# A minibinder against a DUF192 domain-containing protein

The target is a DUF192 domain-containing protein from Anaerosolibacter: MLKNITTGEMLVHKLEHADTPAKAVQGLLGRSRIEDNYAMIIYHCQSIHTWYMKFSIDVIFLDPYKRVLCIVKNMAPWRYIGYIKGSEYAIESKVNSFSSRIAIGDQLAW

The starting binder, 94 residues long: GKEDFDKMLKEFKKFLKEHHPEYGDLLDEFIEEIEKSDDKKFMLKKAKELLAKMYGDDSEEYVKIAEKLMKEYKKEKGSKEDLIELMMALLIPN

Folding the sequences together gives this model.
Amino acid sequence: MLKNITTGEMLVHKLEHADTPAKAVQGLLGRSRIEDNYAMIIYHCQSIHTWYMKFSIDVIFLDPYKRVLCIVKNMAPWRYIGYIKGSEYAIESKVNSFSSRIAIGDQLAW
Amino acid sequence: GKEDFDKMLKEFKKFLKEHHPEYGDLLDEFIEEIEKSDDKKFMLKKAKELLAKMYGDDSEEYVKIAEKLMKEYKKEKGSKEDLIELMMALLIPN
């Protein structure tokens, strides 16, 4: 479960963990959509691409302490973002799932 | 588009040389090698060699990802640009 500790809000219940390099490279590739109540957490991640994606996503970068560093809303397919200095995690979600319920500096937990 | 791809490739290579220089050198070598021939079997052999150099024993998993993407996007008759793009997608997280 993904929580915003700073606000006390529950964000999403279903988490997928990309905690190996192969899982991180696979990411959301091959999917036609994801649910509102879902996010993928990519570990050890400072950059994200959306090449070959079939839908837009929101991307949230976090530091090692799980504080929000950067919020990328509505990242379209065939884009690239990086290098996000200080990032340790990237969280991918459906556009407008929870990005309006977090702010830079918020502490997240899972 | 194609114009976006050329810009993206230039920027991505700068990123790789700065933050992942080992991957940047391997990508440059790959691009240089596949420019030597238009033979599809040769280019695919070089792509698999790139993945093996980067991921070692795990490279087969990445080859499977690449093969799925090629089939899904109908790039089995793809250009050198298509193959370069595919290799770039396997170098950083999605």

All structures and binding effects here are computed predictions, and none should be taken as an experimental result.

## Helix 4 and the C-terminal tail

The first step is Tyr62Val, in binder helix 4. The tyrosine lies against Ala22 and Val25 on a target helix and hydrogen-bonds to the Ala22 backbone. In the modelled complex, this is an affinity-enhancing change. Valine keeps only the Ala22 packing, but binder Tyr55 now meets target Pro21 and Val25, and binder Ala89 reaches target Trp51. The smaller side chain probably lets its neighbours settle closer, outweighing the lost hydrogen bond. This variant becomes the parent sequence.

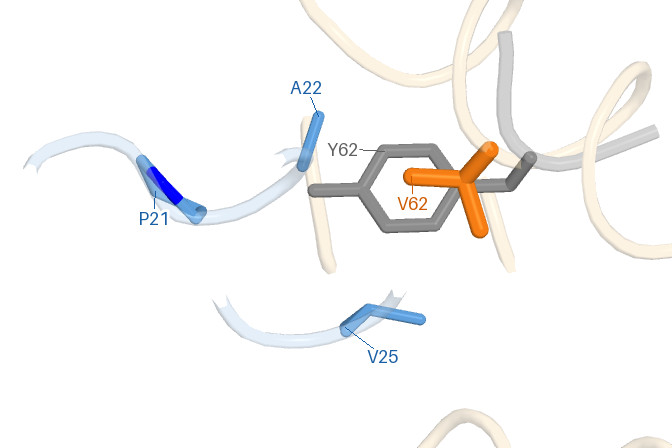
Tyr62Val beside target Pro21, Ala22 and Val25, with the old side chain gray, the new one orange and target residues blue. The close-ups each come from a single predicted structure, whose polar contacts are dashed; the discussion ignores those that don't recur across predictions.

Next comes Phe15Leu + Lys75Leu + Asn94Ile. Phe15, in helix 1, touches target Tyr80 and Gly82, and Lys75 grazes target Tyr52. The terminal Asn94 hydrogen-bonds to the target backbone at Leu28, Leu29 and His49. Following these changes, predicted binding is greatly reduced. Leu75 gains packing against Tyr52, but Leu15 loses Gly82, and Ile94 fills the asparagine's place without its side-chain hydrogen bonds. Unsatisfied backbone groups are a plausible cost, though no single change can be blamed.

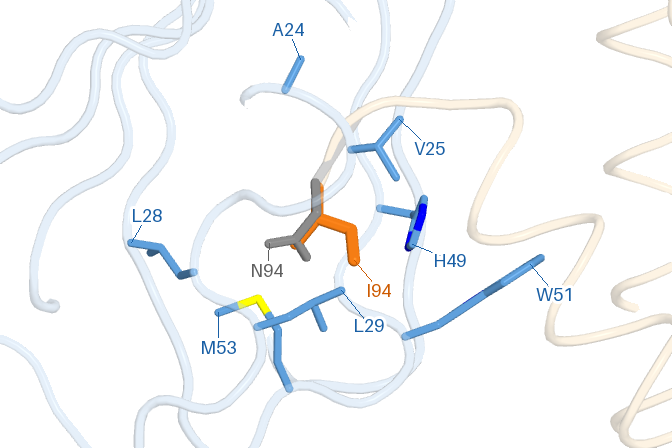
Asn94Ile among target Ala24, Leu28, Leu29, His49 and Met53.

Leu69Glu puts a charge in helix 4 where leucine bridges target Leu29 and Tyr52. The change is predicted to weaken binding. Glutamate still touches Leu29 and finds a hydrogen bond to the backbone of target Gly30, but it leaves Tyr52. The new bond apparently does not pay for moving a carboxylate out of water onto a hydrophobic patch.

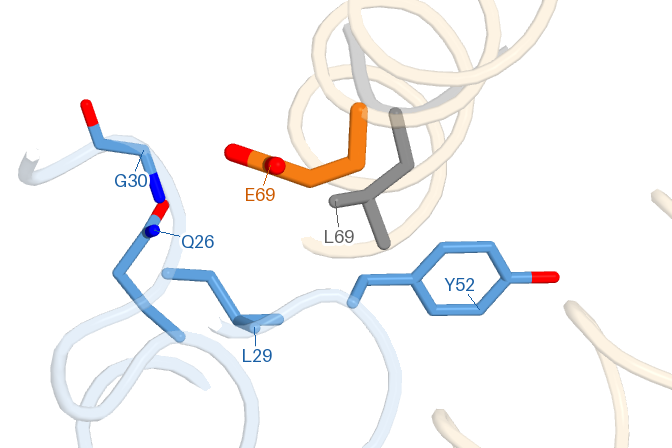
Leu69Glu with target Gln26, Leu29, Gly30 and Tyr52.

In the tail, Pro93Glu replaces a residue that rests on target Ala24 and Cys45 and pairs its backbone with target His49. The model treats this as an affinity-reducing change. Glutamate keeps those interactions and adds target Ile42, so the contacts alone do not explain the result. A negative charge may be unwelcome in this fairly nonpolar spot.

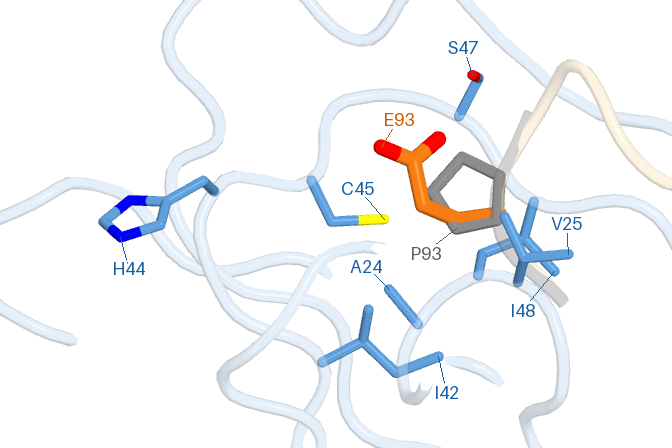
Pro93Glu near target Ala24, Ile42, His44 and Cys45.

## Helix 5 and its neighbours

Phe12Met + Val62Phe + Ala89Leu spans three helices. Phe12 touches target Trp51 and Tyr80, and Val62 touches target Ala22. Ala89, in helix 5, sits against target Trp51 and Tyr52, with its backbone bonded to target His49. After these changes, computed binding falls sharply. Met12 loses Trp51, Leu89 loses the hydrogen bond, and Phe62 takes over target Pro21 and Val25 from binder Tyr55. Extra bulk at 62 and 89 may disturb how the helices seat, but the three effects cannot be separated.

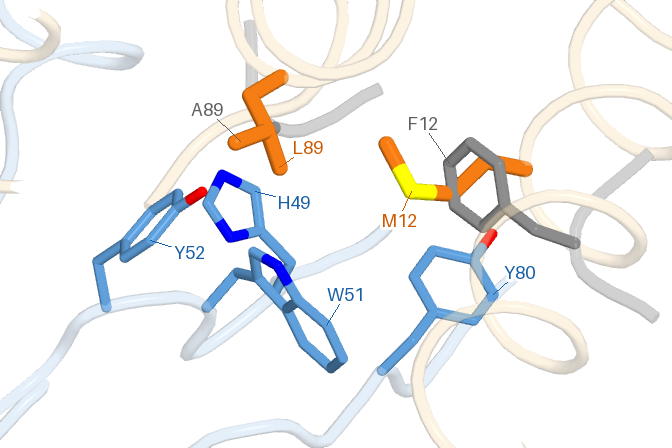
Ala89Leu and Phe12Met with target His49, Trp51, Tyr52 and Tyr80.

Leu90Ile swaps one isomer for another where helix 5 meets target Val25. It weakens predicted binding. Isoleucine still touches Val25, but contacts shift elsewhere: some appear, while binder Phe12 leaves target Trp51 and binder Leu69 leaves target Tyr52. Branching nearer the backbone may nudge the binder away from those aromatic rings.

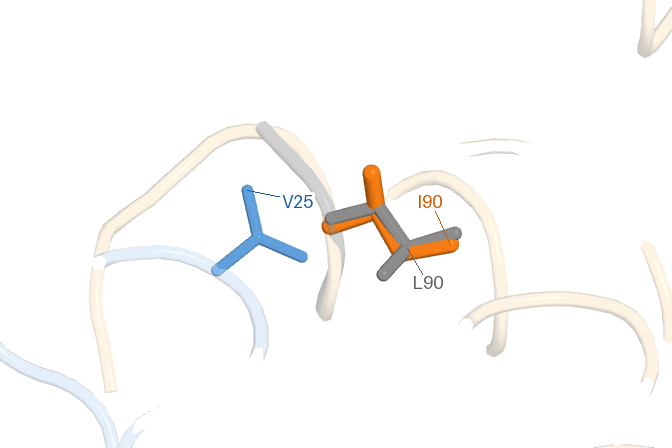
Leu90Ile beside target Val25.

Pro93Lys returns to the tail proline lying on target Ala24 and Cys45. In the computed complex, the change is roughly affinity-neutral, and the parent sequence stays. Lysine keeps the proline's contacts, adds target Ile42 and hydrogen-bonds to the backbone of target Tyr43 and His44, while binder Asn94 loses target Met53. Gains and losses may cancel. The proline ring seems dispensable, which points to charge as glutamate's difficulty.

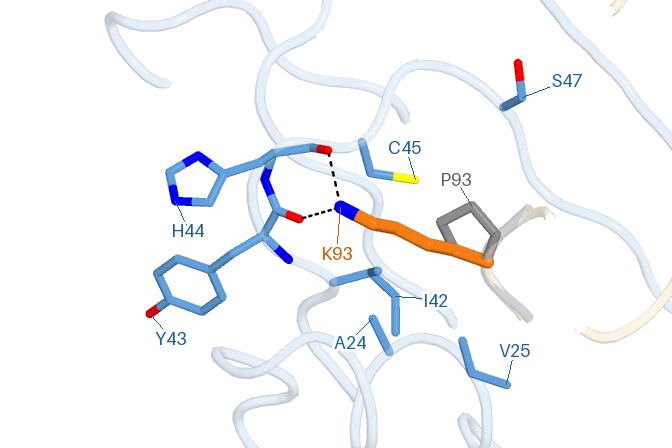
Pro93Lys with target Ala24, Ile42, Tyr43, His44 and Cys45.

The next step is Glu72Asp + Tyr73Gly + Ile92Asp. In helix 4, Glu72 forms a salt bridge with target Lys54, and Tyr73 leans on target Tyr52 and bonds to its backbone. In the tail, Ile92 holds target His49 through packing and a backbone hydrogen bond. With these changes, modelled binding is much reduced. Asp72 and Gly73 make no lasting contact, and Asp92 keeps only the packing. Shorter reach, a helix-loosening glycine and a new charge could all contribute.

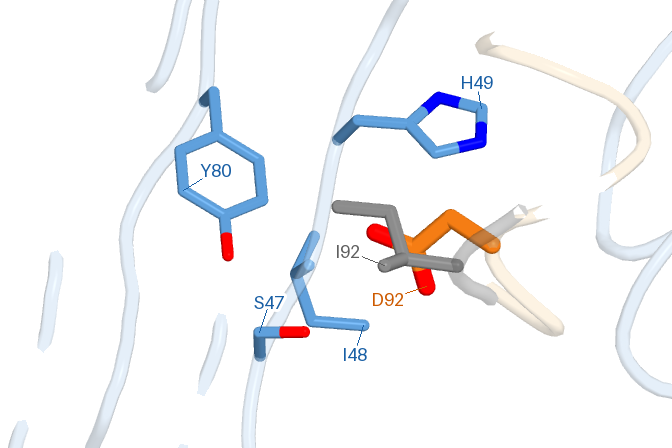
Ile92Asp near target Ser47, Ile48, His49 and Tyr80.

In Glu61Asp + Glu85Asp + Leu90Tyr, the first and last positions touch target Ala22 and Val25, respectively. Glu85, in helix 5, lies along target Trp51, Tyr52 and Trp78 and hydrogen-bonds to Tyr52. The combination severely weakens predicted binding. The binder can no longer be placed reliably, so there are no new contacts to interpret. Tyrosine may be too large at 90, or aspartate too short at the other sites, but that is conjecture.

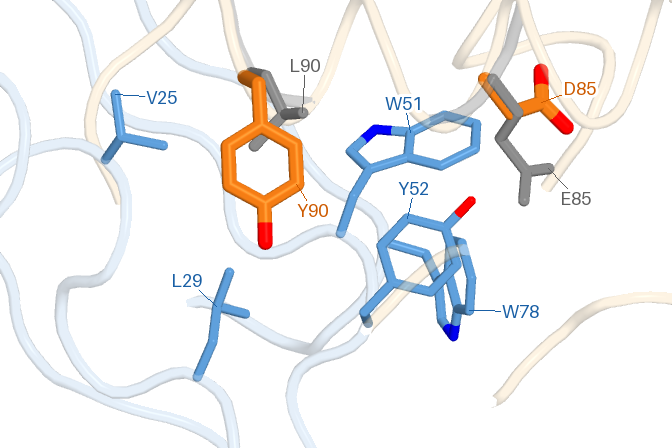
Glu85Asp and Leu90Tyr with target Val25, Leu29, Trp51, Tyr52 and Trp78.

## Helix 4 along target Gln26, Leu29 and Tyr52

Met8Gly + Ile65Glu + Tyr73Ala alters side chains that cover target Trp51, Gln26 and Tyr52, respectively. The variant is predicted to be strongly affinity-reducing. Glu65 stays on Gln26, but Gly8 and Ala73 lose their partners. Binder Phe12 also leaves Trp51, and binder Glu85 loses its hydrogen bond to Tyr52. Uncovering these adjacent target aromatics is a likely cost, although each change's share is unknown.

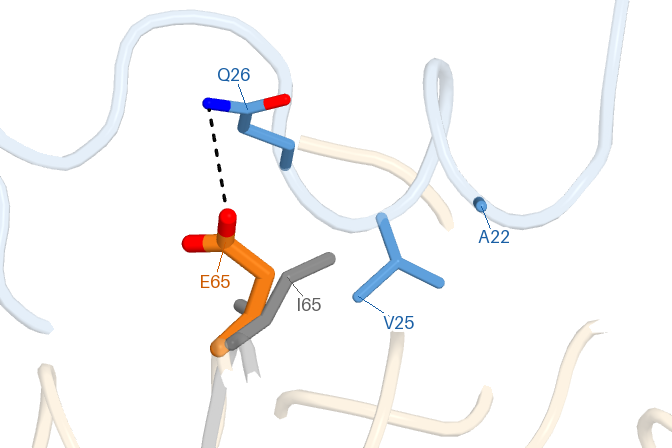
Ile65Glu beside target Ala22, Val25 and Gln26.

Leu69Ala trims the leucine between target Leu29 and Tyr52 to a methyl group. Following this change, predicted binding is reduced. Alanine only brushes Leu29 and no longer reaches Tyr52. Since no charge is introduced this time, the leucine's hydrophobic bulk appears to matter in its own right.

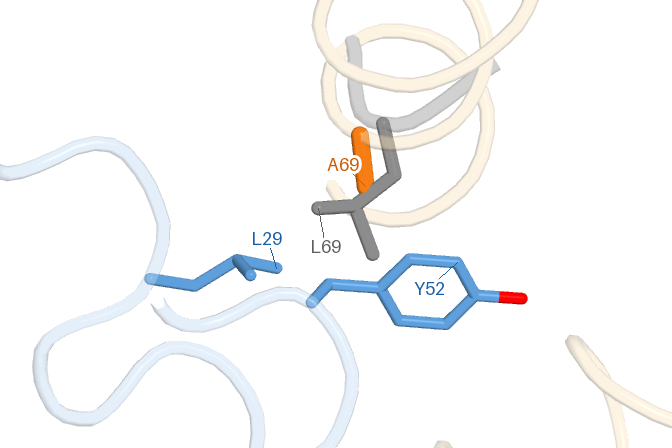
Leu69Ala with target Leu29 and Tyr52.

His20Phe + Leu69Pro + Glu72Gln changes a loop histidine touching target Tyr83, the same bridging leucine, and the salt-bridge partner of target Lys54. Together they weaken computed binding. Phe20 stays on Tyr83, but Pro69 and Gln72 disengage, and binder Tyr73 and Glu85 stop packing against target Tyr52. Proline probably distorts helix 4 and glutamine cannot form the ion pair, though neither effect is isolated here.

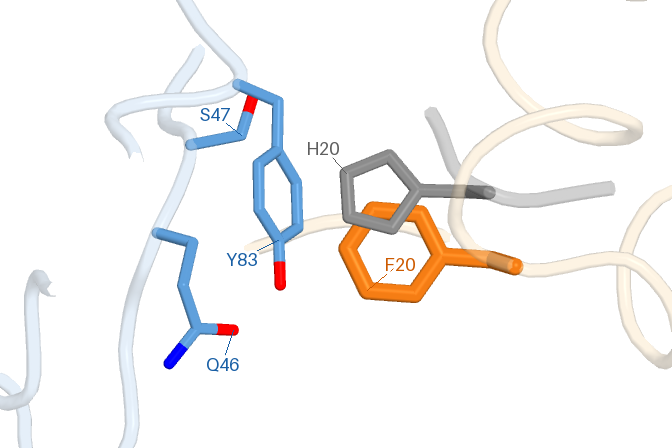
His20Phe near target Gln46, Ser47 and Tyr83.

## Helices 1 and 5 at the target's aromatic surface

His19Asn changes the helix 1 residue that touches target Tyr83. The model finds it essentially affinity-neutral, and the parent sequence is retained. Asparagine keeps the Tyr83 contact, while binder Phe12 slips off target Trp51 at no evident cost. Position 19 does not seem to need a ring.

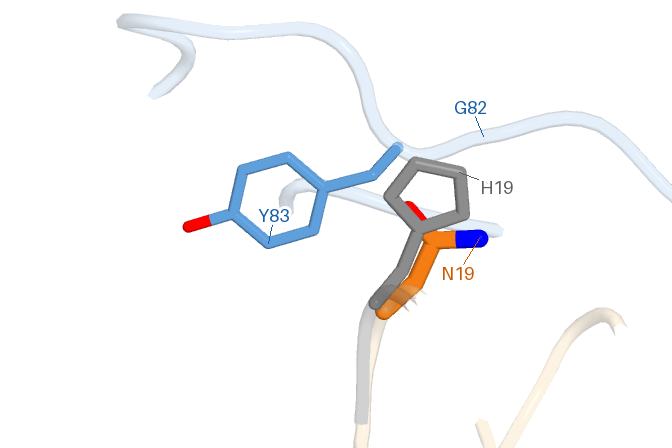
His19Asn beside target Gly82 and Tyr83.

Gly1Ser + His19Asn + Glu85Met combines that change with two others. Gly1 has no stable target contact, while Glu85 lies across target Trp51, Tyr52 and Trp78, hydrogen-bonded to the tyrosine. Following these changes, predicted binding is enhanced, and all three enter the parent sequence. Ser1 stays free, Asn19 keeps target Tyr83, and Met85 covers the same rings without the hydrogen bond. Binder Ile92 also loses its backbone bond to target His49. Methionine plausibly suits an aromatic patch better than a carboxylate does, but it is not tested alone, so the gain belongs to the set.

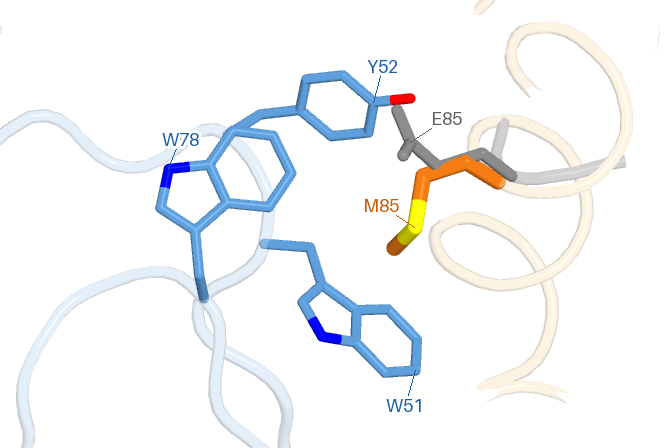
Glu85Met against target Trp51, Tyr52 and Trp78.

## The tail and helix 4 beside the target loops

Asn94Gln adds a methylene to the terminal residue, whose amide bonds to the backbone of target Leu28, Leu29 and His49. This weakens modelled binding relative to the new parent sequence. Glutamine keeps the packing and the main-chain bond to target Ala24, but loses the side-chain hydrogen bonds, as isoleucine does. Binder Leu86 also stops packing against target Tyr52. The site seems to need an amide at just asparagine's reach.

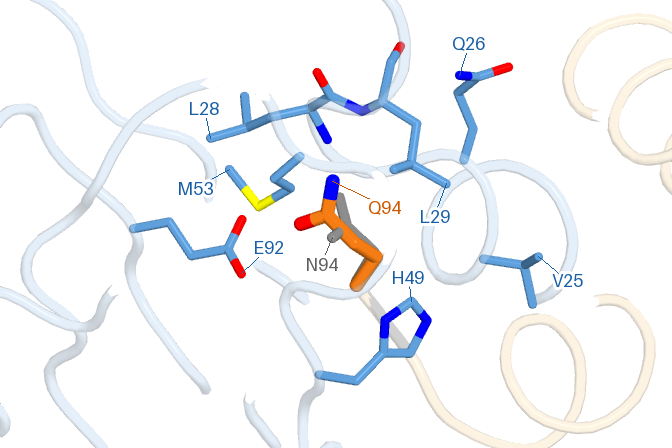
Asn94Gln among target Leu28, Leu29, His49 and Met53.

Next is Asp58Phe + Val62Trp + Ile92Gln. Asp58 skims target Pro21 and Ala22, Val62 rests on that same alanine, and Ile92 lies against target Ile48 and His49. The prediction is a large loss of affinity. No dependable arrangement of the complex emerges, so contacts cannot explain it. Crowding by large rings would fit the earlier preference for valine at 62, but the polar residue at 92 may matter too.

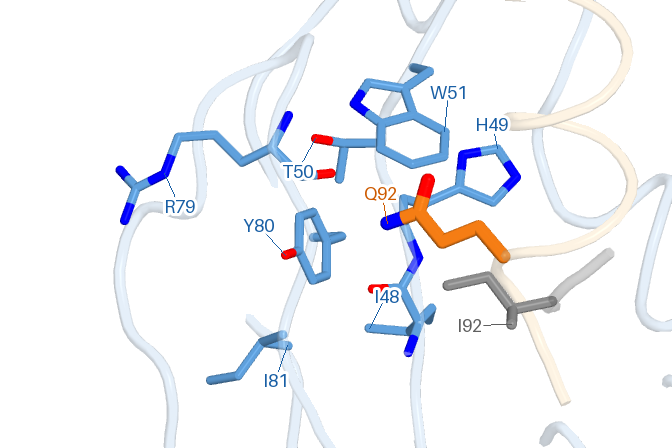
Ile92Gln, laid onto the parent sequence's pose, near target Ile48, His49, Trp51 and Tyr80.

Leu69Glu is now made in the current parent sequence, where the leucine still spans target Leu29 and Tyr52. After the change, predicted binding is greatly reduced. Glutamate makes only glancing contact with target Leu29 and Gly30, without the hydrogen bond seen earlier. Binder His20 also loses target Tyr83, and binder Ile92 loses target Ile48. Both backgrounds suggest that this position needs a nonpolar side chain.

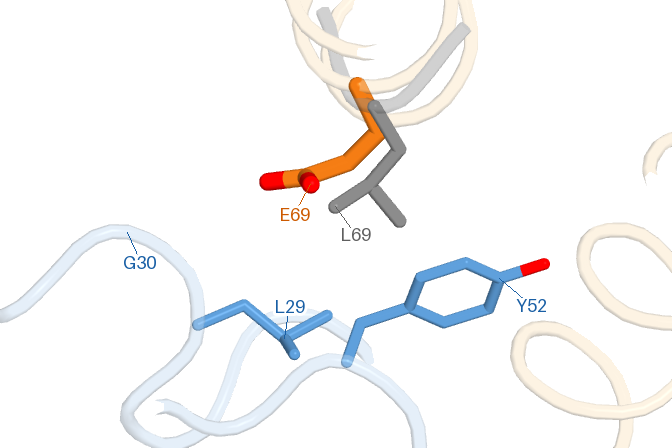
Leu69Glu with target Leu29, Gly30 and Tyr52.

## Charged positions on helices 1 and 3

Glu11Thr removes a charge from a helix 1 residue that only grazes target Tyr80. It leaves predicted binding about unchanged and is not carried forward. Threonine touches the ring just as lightly, so neither side chain is likely to contribute much.

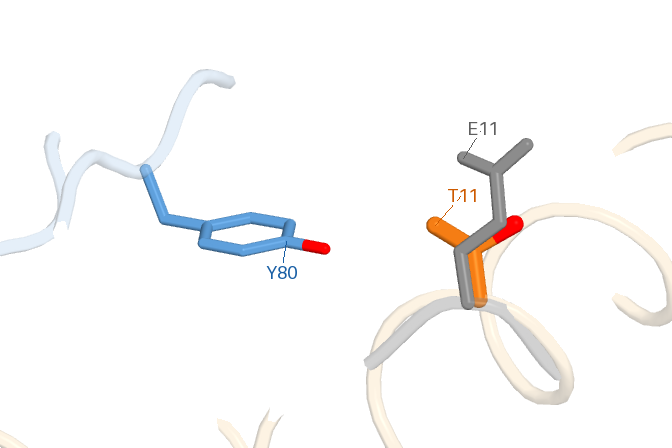
Glu11Thr near target Tyr80.

Lys41Asp reverses a charge in helix 3, at a position with no persistent target contact. In the modelled complex it is about affinity-neutral, and it is not kept. Aspartate finds no partner either, and is presumably too far from the target for its charge to matter.

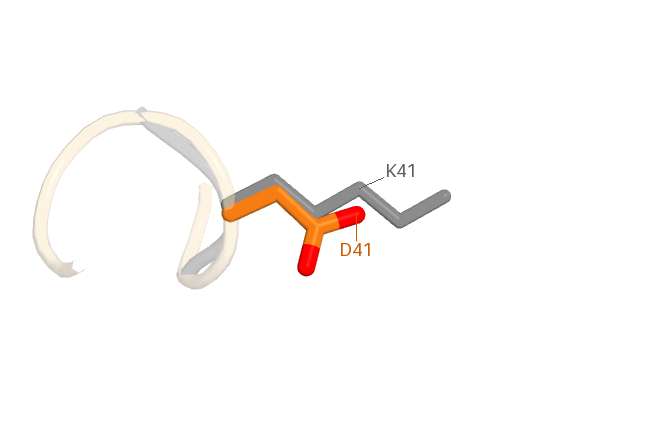
Lys41Asp, with no target residue close enough to be drawn.

## What this target wants from a binder

The best design is Gly1Ser + His19Asn + Tyr62Val + Glu85Met. It is predicted to bind far better than the starting binder, and its interface is modelled with confidence.

Its sequence: SKEDFDKMLKEFKKFLKENHPEYGDLLDEFIEEIEKSDDKKFMLKKAKELLAKMYGDDSEEVVKIAEKLMKEYKKEKGSKEDLIMLMMALLIPN

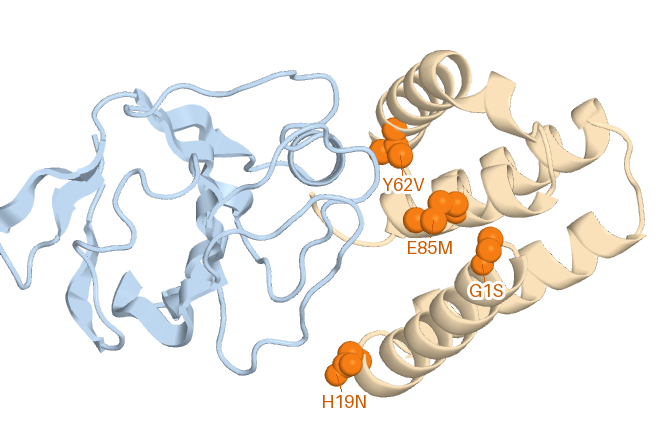
The whole final complex, with the target pale blue, the binder pale orange and the side chains that differ from the start as orange spheres.

The predictions favor hydrophobic cover for the target's aromatic surface. Binder Met8, Phe12, Met85, Leu86, Met88 and Ala89 gather around target Trp51, Tyr52 and Trp78, while binder Phe15 extends the cover to target Tyr80 and Tyr83. Support here comes from contacts and combined changes, as it does for binder Tyr73, Ile92 and the salt bridge from Glu72 to target Lys54.

Single changes give firmer guidance. On the binder, the predictions favor a compact valine at 62, apparently leaving room for Tyr55, along with leucine at 69 to bridge target Leu29 and Tyr52 and leucine over isoleucine at 90. In the tail they favor asparagine at 94, whose short amide matches the target's loop backbone. Position 93 accepts proline or lysine, and positions 11, 19 and 41 tolerate the changes tried.

They disfavor glutamate at 69 or 93, a trimmed side chain at 69 and a longer one at 94. Combinations that put glycine or proline into interface helices, or large rings against the target helix around Ala22 and Val25, also fare poorly. Added contacts alone do not ensure better predicted binding, which seems to depend more on each side chain's size and polarity suiting its site.